Student: The target is a bacterial HicA family toxin: MSAGLPAITGPELIKLLKKDGWEERGNRATHGISLTKTLPNGRTRTTIIPTKSRSLPTGTLKAILSSKQTGLGREGFQELLNRG
The starting antibody Fv is: VH: EVQLQESGPSLVKPSQTLSLTCSVTGDSITRYYQSWIRKFPGNKLEYMGYIDSKGGTNYHPSLKSRISITRDTSKNQYYLQLNSVTTEDTATYYCASSGTFVWGAGTTVTVSS VL: DIVLTQSPATLSVTPGDSVSLSCRASQSVYMELHWYQQKSHESPRLLIKYAEELQSGIPSRFSGSGSGTDFTLSINSVETEDFGMYFCQQDNYEPTTFGGGTKLEIK

Folding the sequences together gives this model.
């Protein structure tokens, strides 16, 4: 049985990402807070985290976790949650 | 289209310095991290280190005392120097660009008396 | 250093078979895991980047999946040109490391 993604708010996710070396870029984005992380291969990953809703919609969270944004995946997200 | 080509000697004597050149065409070497990777007999790959877009270097800990990676941006080339080689340094050496995932063709270097 | 363990070491198949190759990391590398093919006397060729993204020009019979520590490269209906070595690489942590490889060979 596949477990669904845990629920999380944008502010909670931002907190976890900052603990994983993500940094806030600029003061604001129209659709949320922009975060970036530089990887050892010199590539920069970028995501925008909505801050308006109680919990992120599942589709939005999946897109944030995908290889196109944070690249955490389901398992990487669970590990960040476990670390607190 | 980015292309990389290694050049240098195919035979080096123990205790000497191995020196290789990577010539890059199709883009500036300052755009991506530029790295050296080697494949030992038996197909084991080792990432040796890189020079970043600003000229900073990072080396595999096991090589740190004897490796140097440098570049000449006017020639669009970067270089590997590996000091005090032994027969255990016999390998095929590749240069690679991390941002494009492109590798050179590789050059086989034998360390032998 | 992050250890990548590839299995099986050798996989013997007939063209037309479908196969899966495994790469397991000693700790999470998120989705920073790439798959290469290397044929004799050639340089490695990127097949899949970021665990799941098919590289431009690579046949769609190749696919990748996984995140964290457990990754799979799948080849649907192996063709004769697919025989060779397959390596996984992680670049989430320094130093960048490679798996030991899987040899795909004709039965």
């Amino acid at each position: 049985m596949s477990a669904g993604l845990p629920a999380i708010t944008g502010p909670e996710l931002i907190k976890l990402l900052k603990k994983d070396g993500w940094e806030e870029r600029g003061n604001r984005a129209t659709h949320g807070i922009s975060l970036t992380k530089t990887l050892p291969n010199g590539r920069t990953r970028t995501t925008i985290i909505p801050t308006k809703s109680r919990s992120l919609p599942t589709g939005t969270l999946k897109a944030i976790l995908s290889s196109k944004q944070t690249g955490l995946g389901r398992e990487g997200f669970q590990e960040l949650l476990n670390r607190g | 289209e980015v292309q990389l080509q290694e050049s240098g000697p195919s035979l080096v004597k123990p205790s000497q310095t191995l020196s290789l050149t990577c010539s890059v065409t199709g883009d500036s070497i300052t755009r991506y991290y530029q790295s050296w990777i080697r494949k030992f007999p038996g197909n084991k790959l080792e990432y040796m280190g890189y020079i970043d877009s600003k000229g900073g270097t990072n080396y595999h800990p096991s090589l740190k005392s004897r490796i140097s990676i440098t570049r000449d941006t006017s020639k669009n080339q970067y270089y590997l120097q590996l000091n005090s080689v032994t027969t255990e340094d016999t390998a095929t050496y590749y240069c690679a660009s991390s941002g494009t995932f492109v590798w050179g063709a590789g050059t086989t270097v034998t360390v032998s008396s | 250093d992050i250890v990548l363990t590839q299995s099986p070491a050798t996989l013997s198949v007939t063209p037309g078979d479908s196969v899966s190759l495994s790469c397991r990391a000693s700790q999470s590398v998120y989705m920073e895991l790439h798959w290469y093919q290397q044929k004799s006397h050639e340089s490695p060729r990127l097949l899949i980047k970021y665990a799941e993204e098919l590289q431009s020009g690579i046949p769609s019979r190749f696919s990748g999946s996984g995140s964290g520590t457990d990754f799979t490269l799948s080849i649907n209906s192996v063709e004769t040109e697919d025989f060779g070595m397959y390596f996984c690489q992680q670049d989430n942590y320094e130093p960048t490391t490679f798996g030991g490889g899987t040899k795909l060979e004709i039965k």
Where do they meet?

Tutor: The site spans target loops at Pro40–Asn41, Ser66–Lys68 and Gly71–Gly73, strands bearing Leu39, Arg43 and Arg45, and helices bearing Asp20 and Glu79. HC and LC mark the antibody's heavy and light chains, each numbered sequentially. All structures and binding effects here are computed and would need experimental confirmation.

Student: Each mutant faces the template, the best design so far. Could LC Tyr30Ile + LC Glu32Thr tighten the hold?

Tutor: No, the predicted hold is far looser. In the template's CDR-L1, Tyr30 hydrogen-bonds to target Asp20 and Arg83, and Glu32 forms salt bridges with target Arg43 and Arg45. The replacements are shorter and uncharged, but the mutant cannot be reliably placed, so the cause is uncertain.

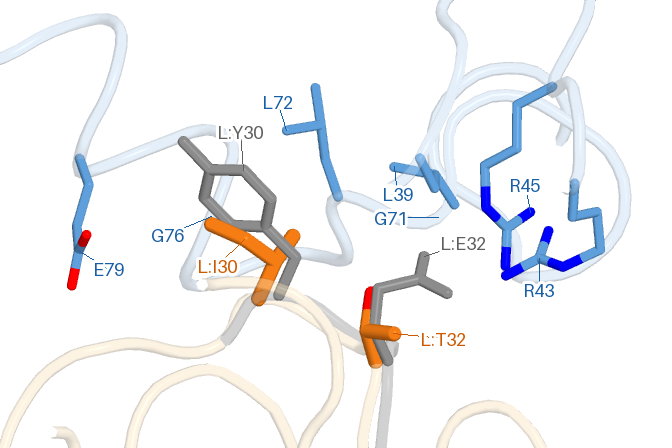
LC Tyr30Ile + LC Glu32Thr overlaid on the template's pose near target Arg43, Arg45 and Leu72, with old side chains gray, new ones orange and target residues blue. Here and below, any dashes link polar atoms that lie close in one sampled model; the description keeps to bonds found in a majority of the models.

Student: Does LC Glu52Arg + LC Tyr93Trp lose or gain affinity?

Tutor: It loses much predicted affinity. Glu52 in CDR-L2 hydrogen-bonds to target Ser67, while Tyr93 in CDR-L3 only grazes target Pro40. Reversing the charge near target Lys68 could be costly, though no dependable pose emerges.

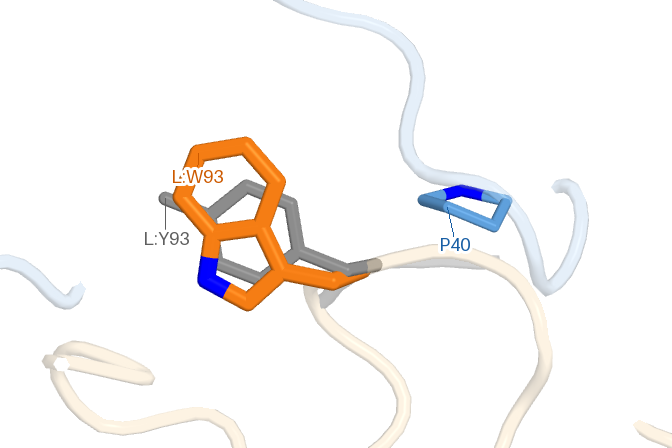
LC Tyr93Trp overlaid on the template's pose beside target Pro40.

Student: Does HC Tyr33Phe + HC Ser98Gln improve or worsen binding?

Tutor: It worsens predicted binding. Tyr33 in CDR-H1 rests against target Asn41 and Gly42, and Ser98 in CDR-H3 hydrogen-bonds to that asparagine's backbone. Both hydroxyls disappear, but the new contacts are unresolved.

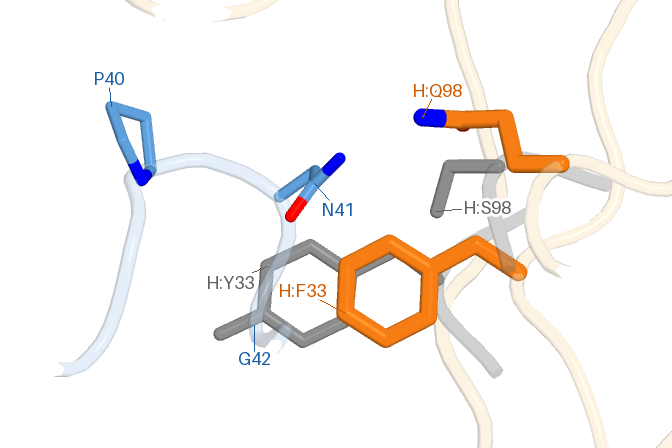
HC Tyr33Phe + HC Ser98Gln near target Pro40, Asn41 and Gly42.

Student: Evaluate HC Tyr33Leu against the template.

Tutor: It is predicted to underperform. Leucine may cover target Asn41 and Gly42 less well than tyrosine, although this pose is also unreliable.

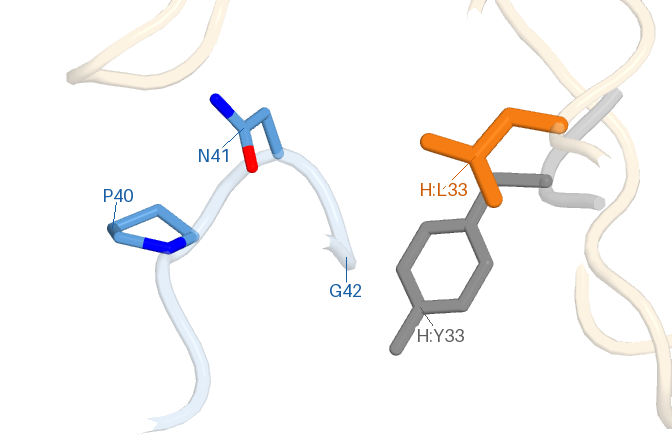
HC Tyr33Leu near target Asn41 and Gly42.

Student: Could LC Tyr50Gln + LC Asn92Leu give a tighter hold?

Tutor: Yes, the predicted hold is tighter, and this becomes the template. In CDR-L2, Gln50 keeps tyrosine's hydrogen bond to target Arg43, packs against target Arg45 instead of Arg43, and adds a hydrogen bond to the target Ser67 backbone. Position 92 only brushes target Leu39 and Pro40, before and after. Neither substitution can be credited alone.

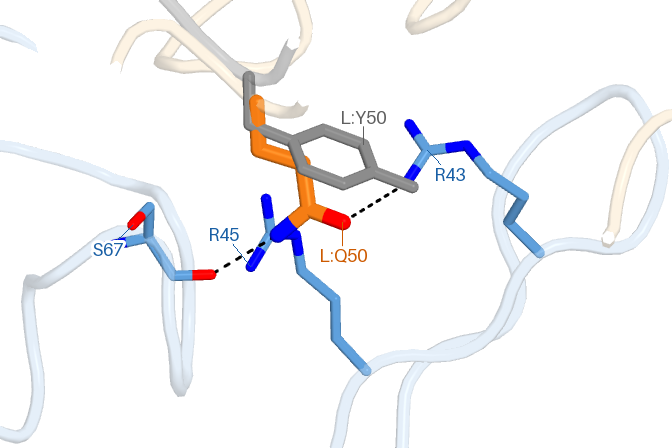
LC Tyr50Gln with target Arg43, Arg45 and Ser67.

Student: Does LC Tyr30Arg lose or gain affinity?

Tutor: It gains substantial predicted affinity and is carried forward. Arginine replaces tyrosine's hydrogen bonds with salt bridges to target Asp20 and Glu79, still lying against target Leu72. That attraction apparently outweighs repulsion from nearby target Lys37 and Arg83. HC Tyr50 also gains contact with target Pro40.

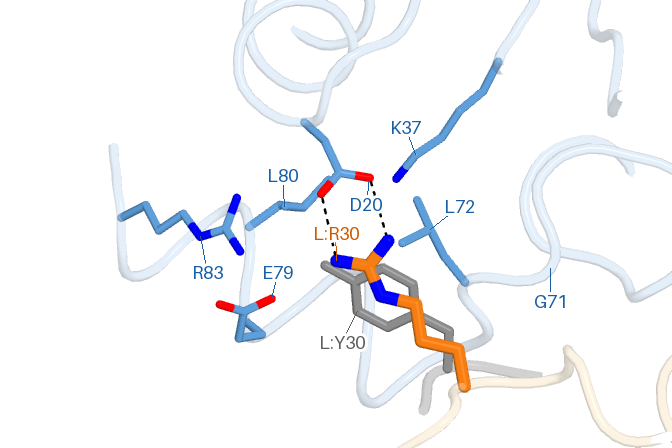
LC Tyr30Arg among target Asp20, Lys37, Leu72, Glu79 and Arg83.

Student: Does HC Tyr33Gln + LC Met31Ala improve or worsen binding?

Tutor: It worsens it in the prediction. Gln33 still meets target Asn41 and Gly42, and Ala31 still meets target Ser67 and Gly71, even adding a backbone hydrogen bond. Elsewhere, HC Tyr50 loses packing against target Pro40, and LC Glu32 against target Arg45. Smaller side chains may fit less snugly, but the contacts give no clear explanation.

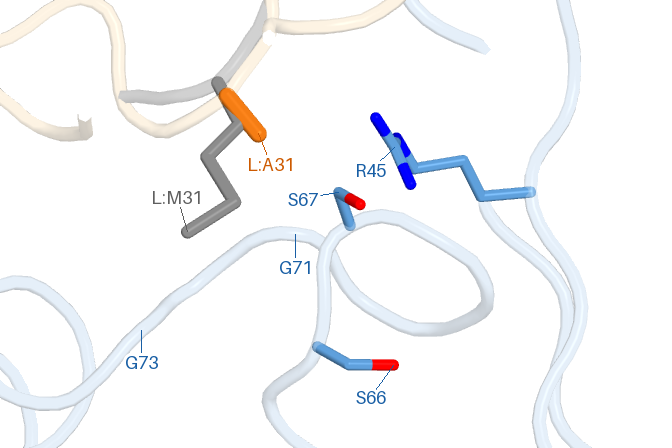
LC Met31Ala beside target Ser67 and Gly71.

Student: How does HC Ser98Ile + LC Tyr93Arg compare?

Tutor: It is expected to match the template, which stays. Ile98 touches target Asn41 without serine's hydrogen bond, and Arg93 gives up tyrosine's faint contact with target Pro40. Neither lost interaction seems essential.

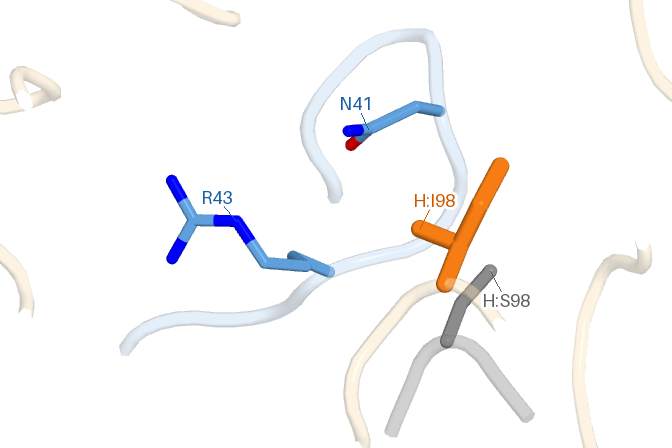
HC Ser98Ile near target Asn41 and Arg43.

Student: Could HC Tyr33Gln + LC Asp91Ile + LC Glu94Asn tighten the hold?

Tutor: No, the modelled hold is much looser. In CDR-L3, Ile91 packs against target Leu39 and Asn41 but forfeits aspartate's hydrogen bond to target Asn41 and salt bridge to target Arg43. Gln33 hydrogen-bonds to the target Gly42 backbone, and Asn94 keeps touching target Pro40. The lost salt bridge is a plausible cause, though not isolated.

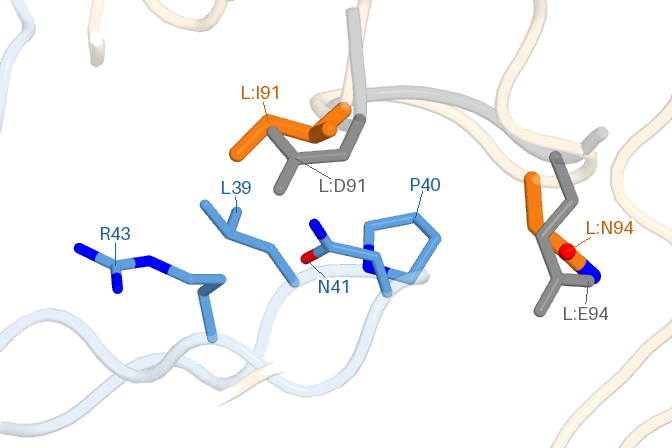
LC Asp91Ile + LC Glu94Asn with target Leu39, Pro40, Asn41 and Arg43.

Student: Does HC Ser98Ala + LC Asp91Thr lose or gain affinity?

Tutor: It loses predicted affinity. Both positions stop hydrogen-bonding to target Asn41, and target Arg43 loses its salt bridges to LC Asp91 and LC Glu32, despite new backbone bonds from HC Gly99. Since the Ile98 mutant tolerates losing serine, suspicion falls on the missing aspartate.

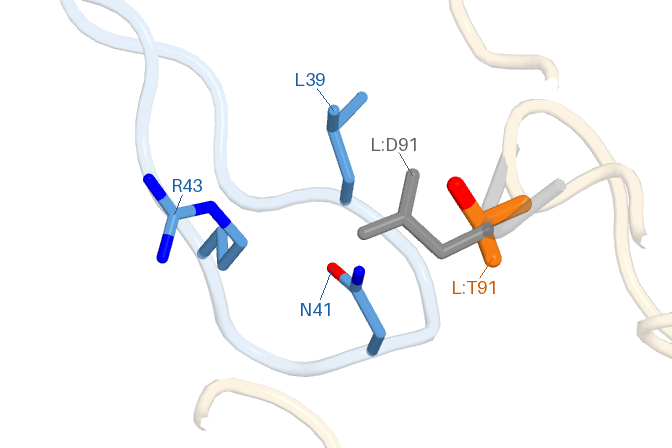
LC Asp91Thr near target Leu39, Asn41 and Arg43.

Student: Does LC Arg30Asn improve or worsen binding?

Tutor: It greatly worsens predicted binding. Asparagine still touches target Leu72, but is short and neutral, and the salt bridges to target Asp20 and Glu79 vanish. This supports a need for reach and positive charge here.

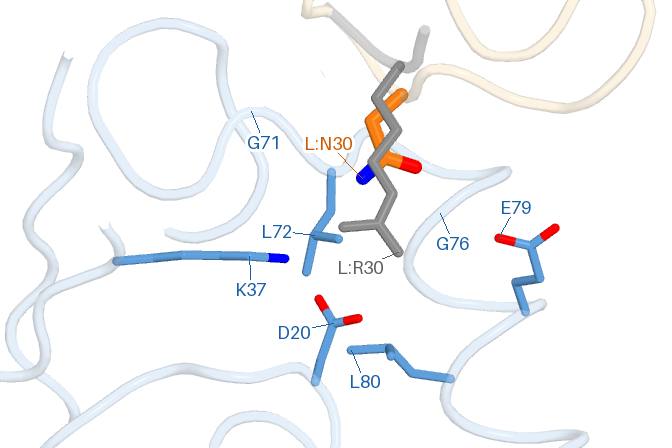
LC Arg30Asn near target Asp20, Leu72 and Glu79.

Student: Evaluate HC Tyr50Trp + LC Glu53Pro.

Tutor: Predicted binding roughly matches the template, which stays. In CDR-H2, Trp50 keeps contact with target Asn41 but drops tyrosine's packing and backbone hydrogen bond at target Pro40. In CDR-L2, Pro53 loses glutamate's hydrogen bond to target Ser67, as does neighboring LC Glu52. The contacts do not explain why this costs so little.

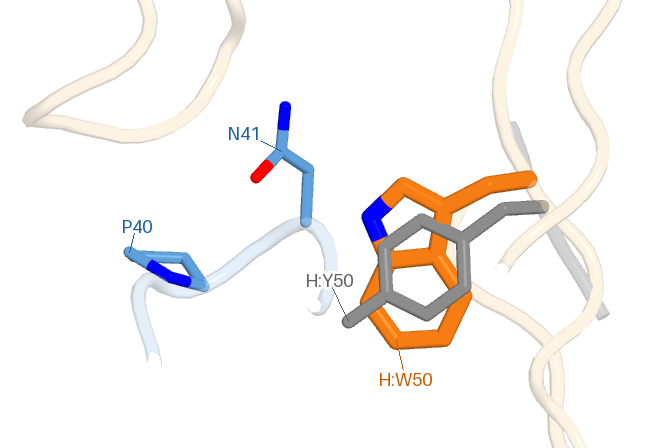
HC Tyr50Trp beside target Pro40 and Asn41.

Student: Could HC Tyr33Gln + LC Gln50Tyr + LC Glu94Asn give a tighter hold?

Tutor: Yes, the computed hold is tighter, making this the template. Restored Tyr50 both hydrogen-bonds to and packs against target Arg43, while Gln33 and Asn94 largely withdraw from the target. LC Met31 gains contact with target Ser66, Leu72 and Gly73. The credit cannot be divided, but Gln33 and Asn94 are evidently acceptable here, casting further suspicion on the earlier LC Asp91Ile.

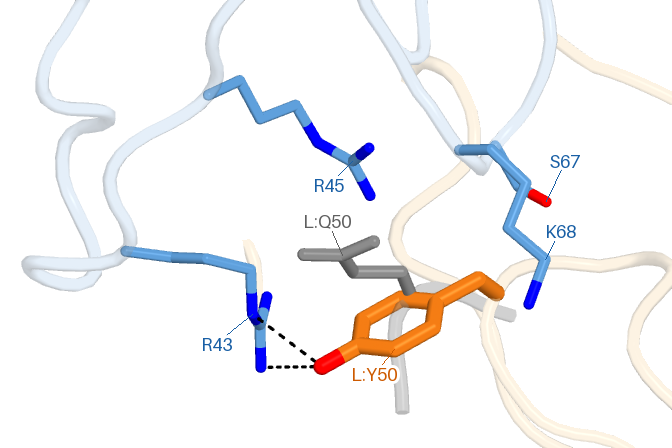
LC Gln50Tyr with target Arg43, Arg45 and Ser67.

Student: Does LC Glu53Ile lose or gain affinity?

Tutor: It loses a great deal of predicted affinity. In this template, Glu53 hydrogen-bonds to target Ser67 and forms a salt bridge with target Lys68; isoleucine merely touches the serine. That bridge is absent from the template used for the Pro53 mutant, which may explain why removing glutamate is tolerated there.

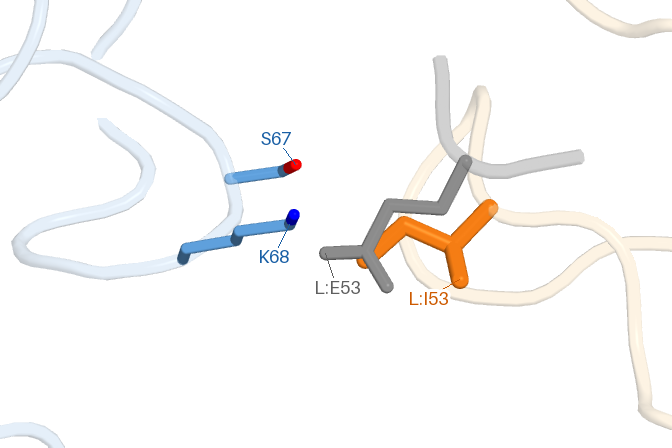
LC Glu53Ile beside target Ser67 and Lys68.

Student: Does LC Ser28Gly + LC Glu32Asp + LC Leu92Val improve or worsen binding?

Tutor: It worsens predicted binding sharply. Asp32 keeps the salt bridge to target Arg45 but loses target Arg43 and Leu39. Leu92, now settled against target Leu39 and Pro40 with a backbone hydrogen bond to target Asn41, becomes a valine that only skims the proline. Gly28 loses a marginal contact with target Glu79. Shortened reach is a likely cause, though the blame cannot be apportioned.

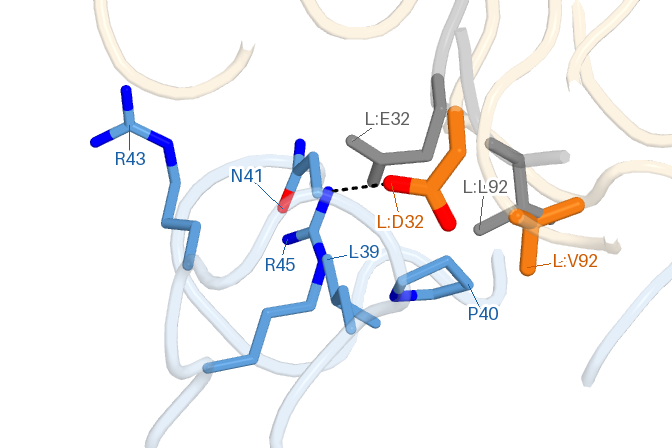
LC Glu32Asp + LC Leu92Val with target Leu39, Pro40, Arg43 and Arg45.

Student: Which design is best overall?

Tutor: The one carrying HC Tyr33Gln + LC Tyr30Arg + LC Asn92Leu + LC Glu94Asn. It has a confidently modelled interface and is predicted to bind far better than the start: VH: EVQLQESGPSLVKPSQTLSLTCSVTGDSITRYQQSWIRKFPGNKLEYMGYIDSKGGTNYHPSLKSRISITRDTSKNQYYLQLNSVTTEDTATYYCASSGTFVWGAGTTVTVSS VL: DIVLTQSPATLSVTPGDSVSLSCRASQSVRMELHWYQQKSHESPRLLIKYAEELQSGIPSRFSGSGSGTDFTLSINSVETEDFGMYFCQQDLYNPTTFGGGTKLEIK

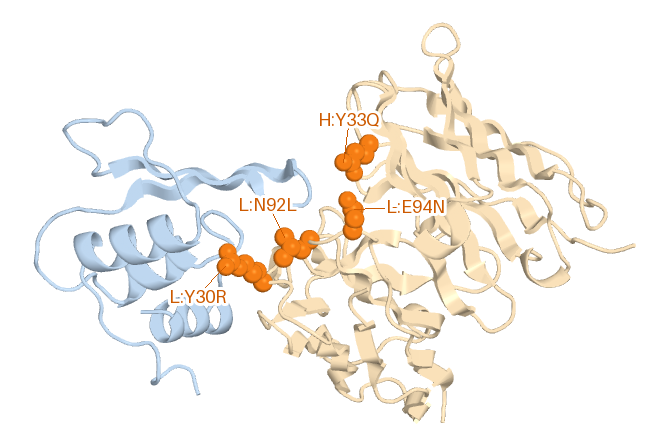
The final complex, with the target pale blue, the binder pale orange and side chains that differ from the start as orange spheres.

Student: What does this target want from a binder?

Tutor: The predictions favor a light chain that complements its charges. Single substitutions give the clearest support to LC Arg30, long and positive, facing target Asp20, and LC Glu53 facing target Lys68. Combined mutants suggest keeping acids at LC Glu32 and LC Asp91 for target Arg43 and Arg45, and at LC Glu52 beside target Ser67.

Packing comes from LC Met31 along the target's Ser66–Gly73 stretch, LC Tyr50 against target Arg43, and LC Leu92 against target Leu39 and Pro40. HC 98 and LC 93 and 94 appear more forgiving, while HC 33 accepts glutamine in the final setting but fares poorly as leucine in the starting one. Above all, the predictions favor avoiding neutral or shortened side chains where a charged one reaches its partner.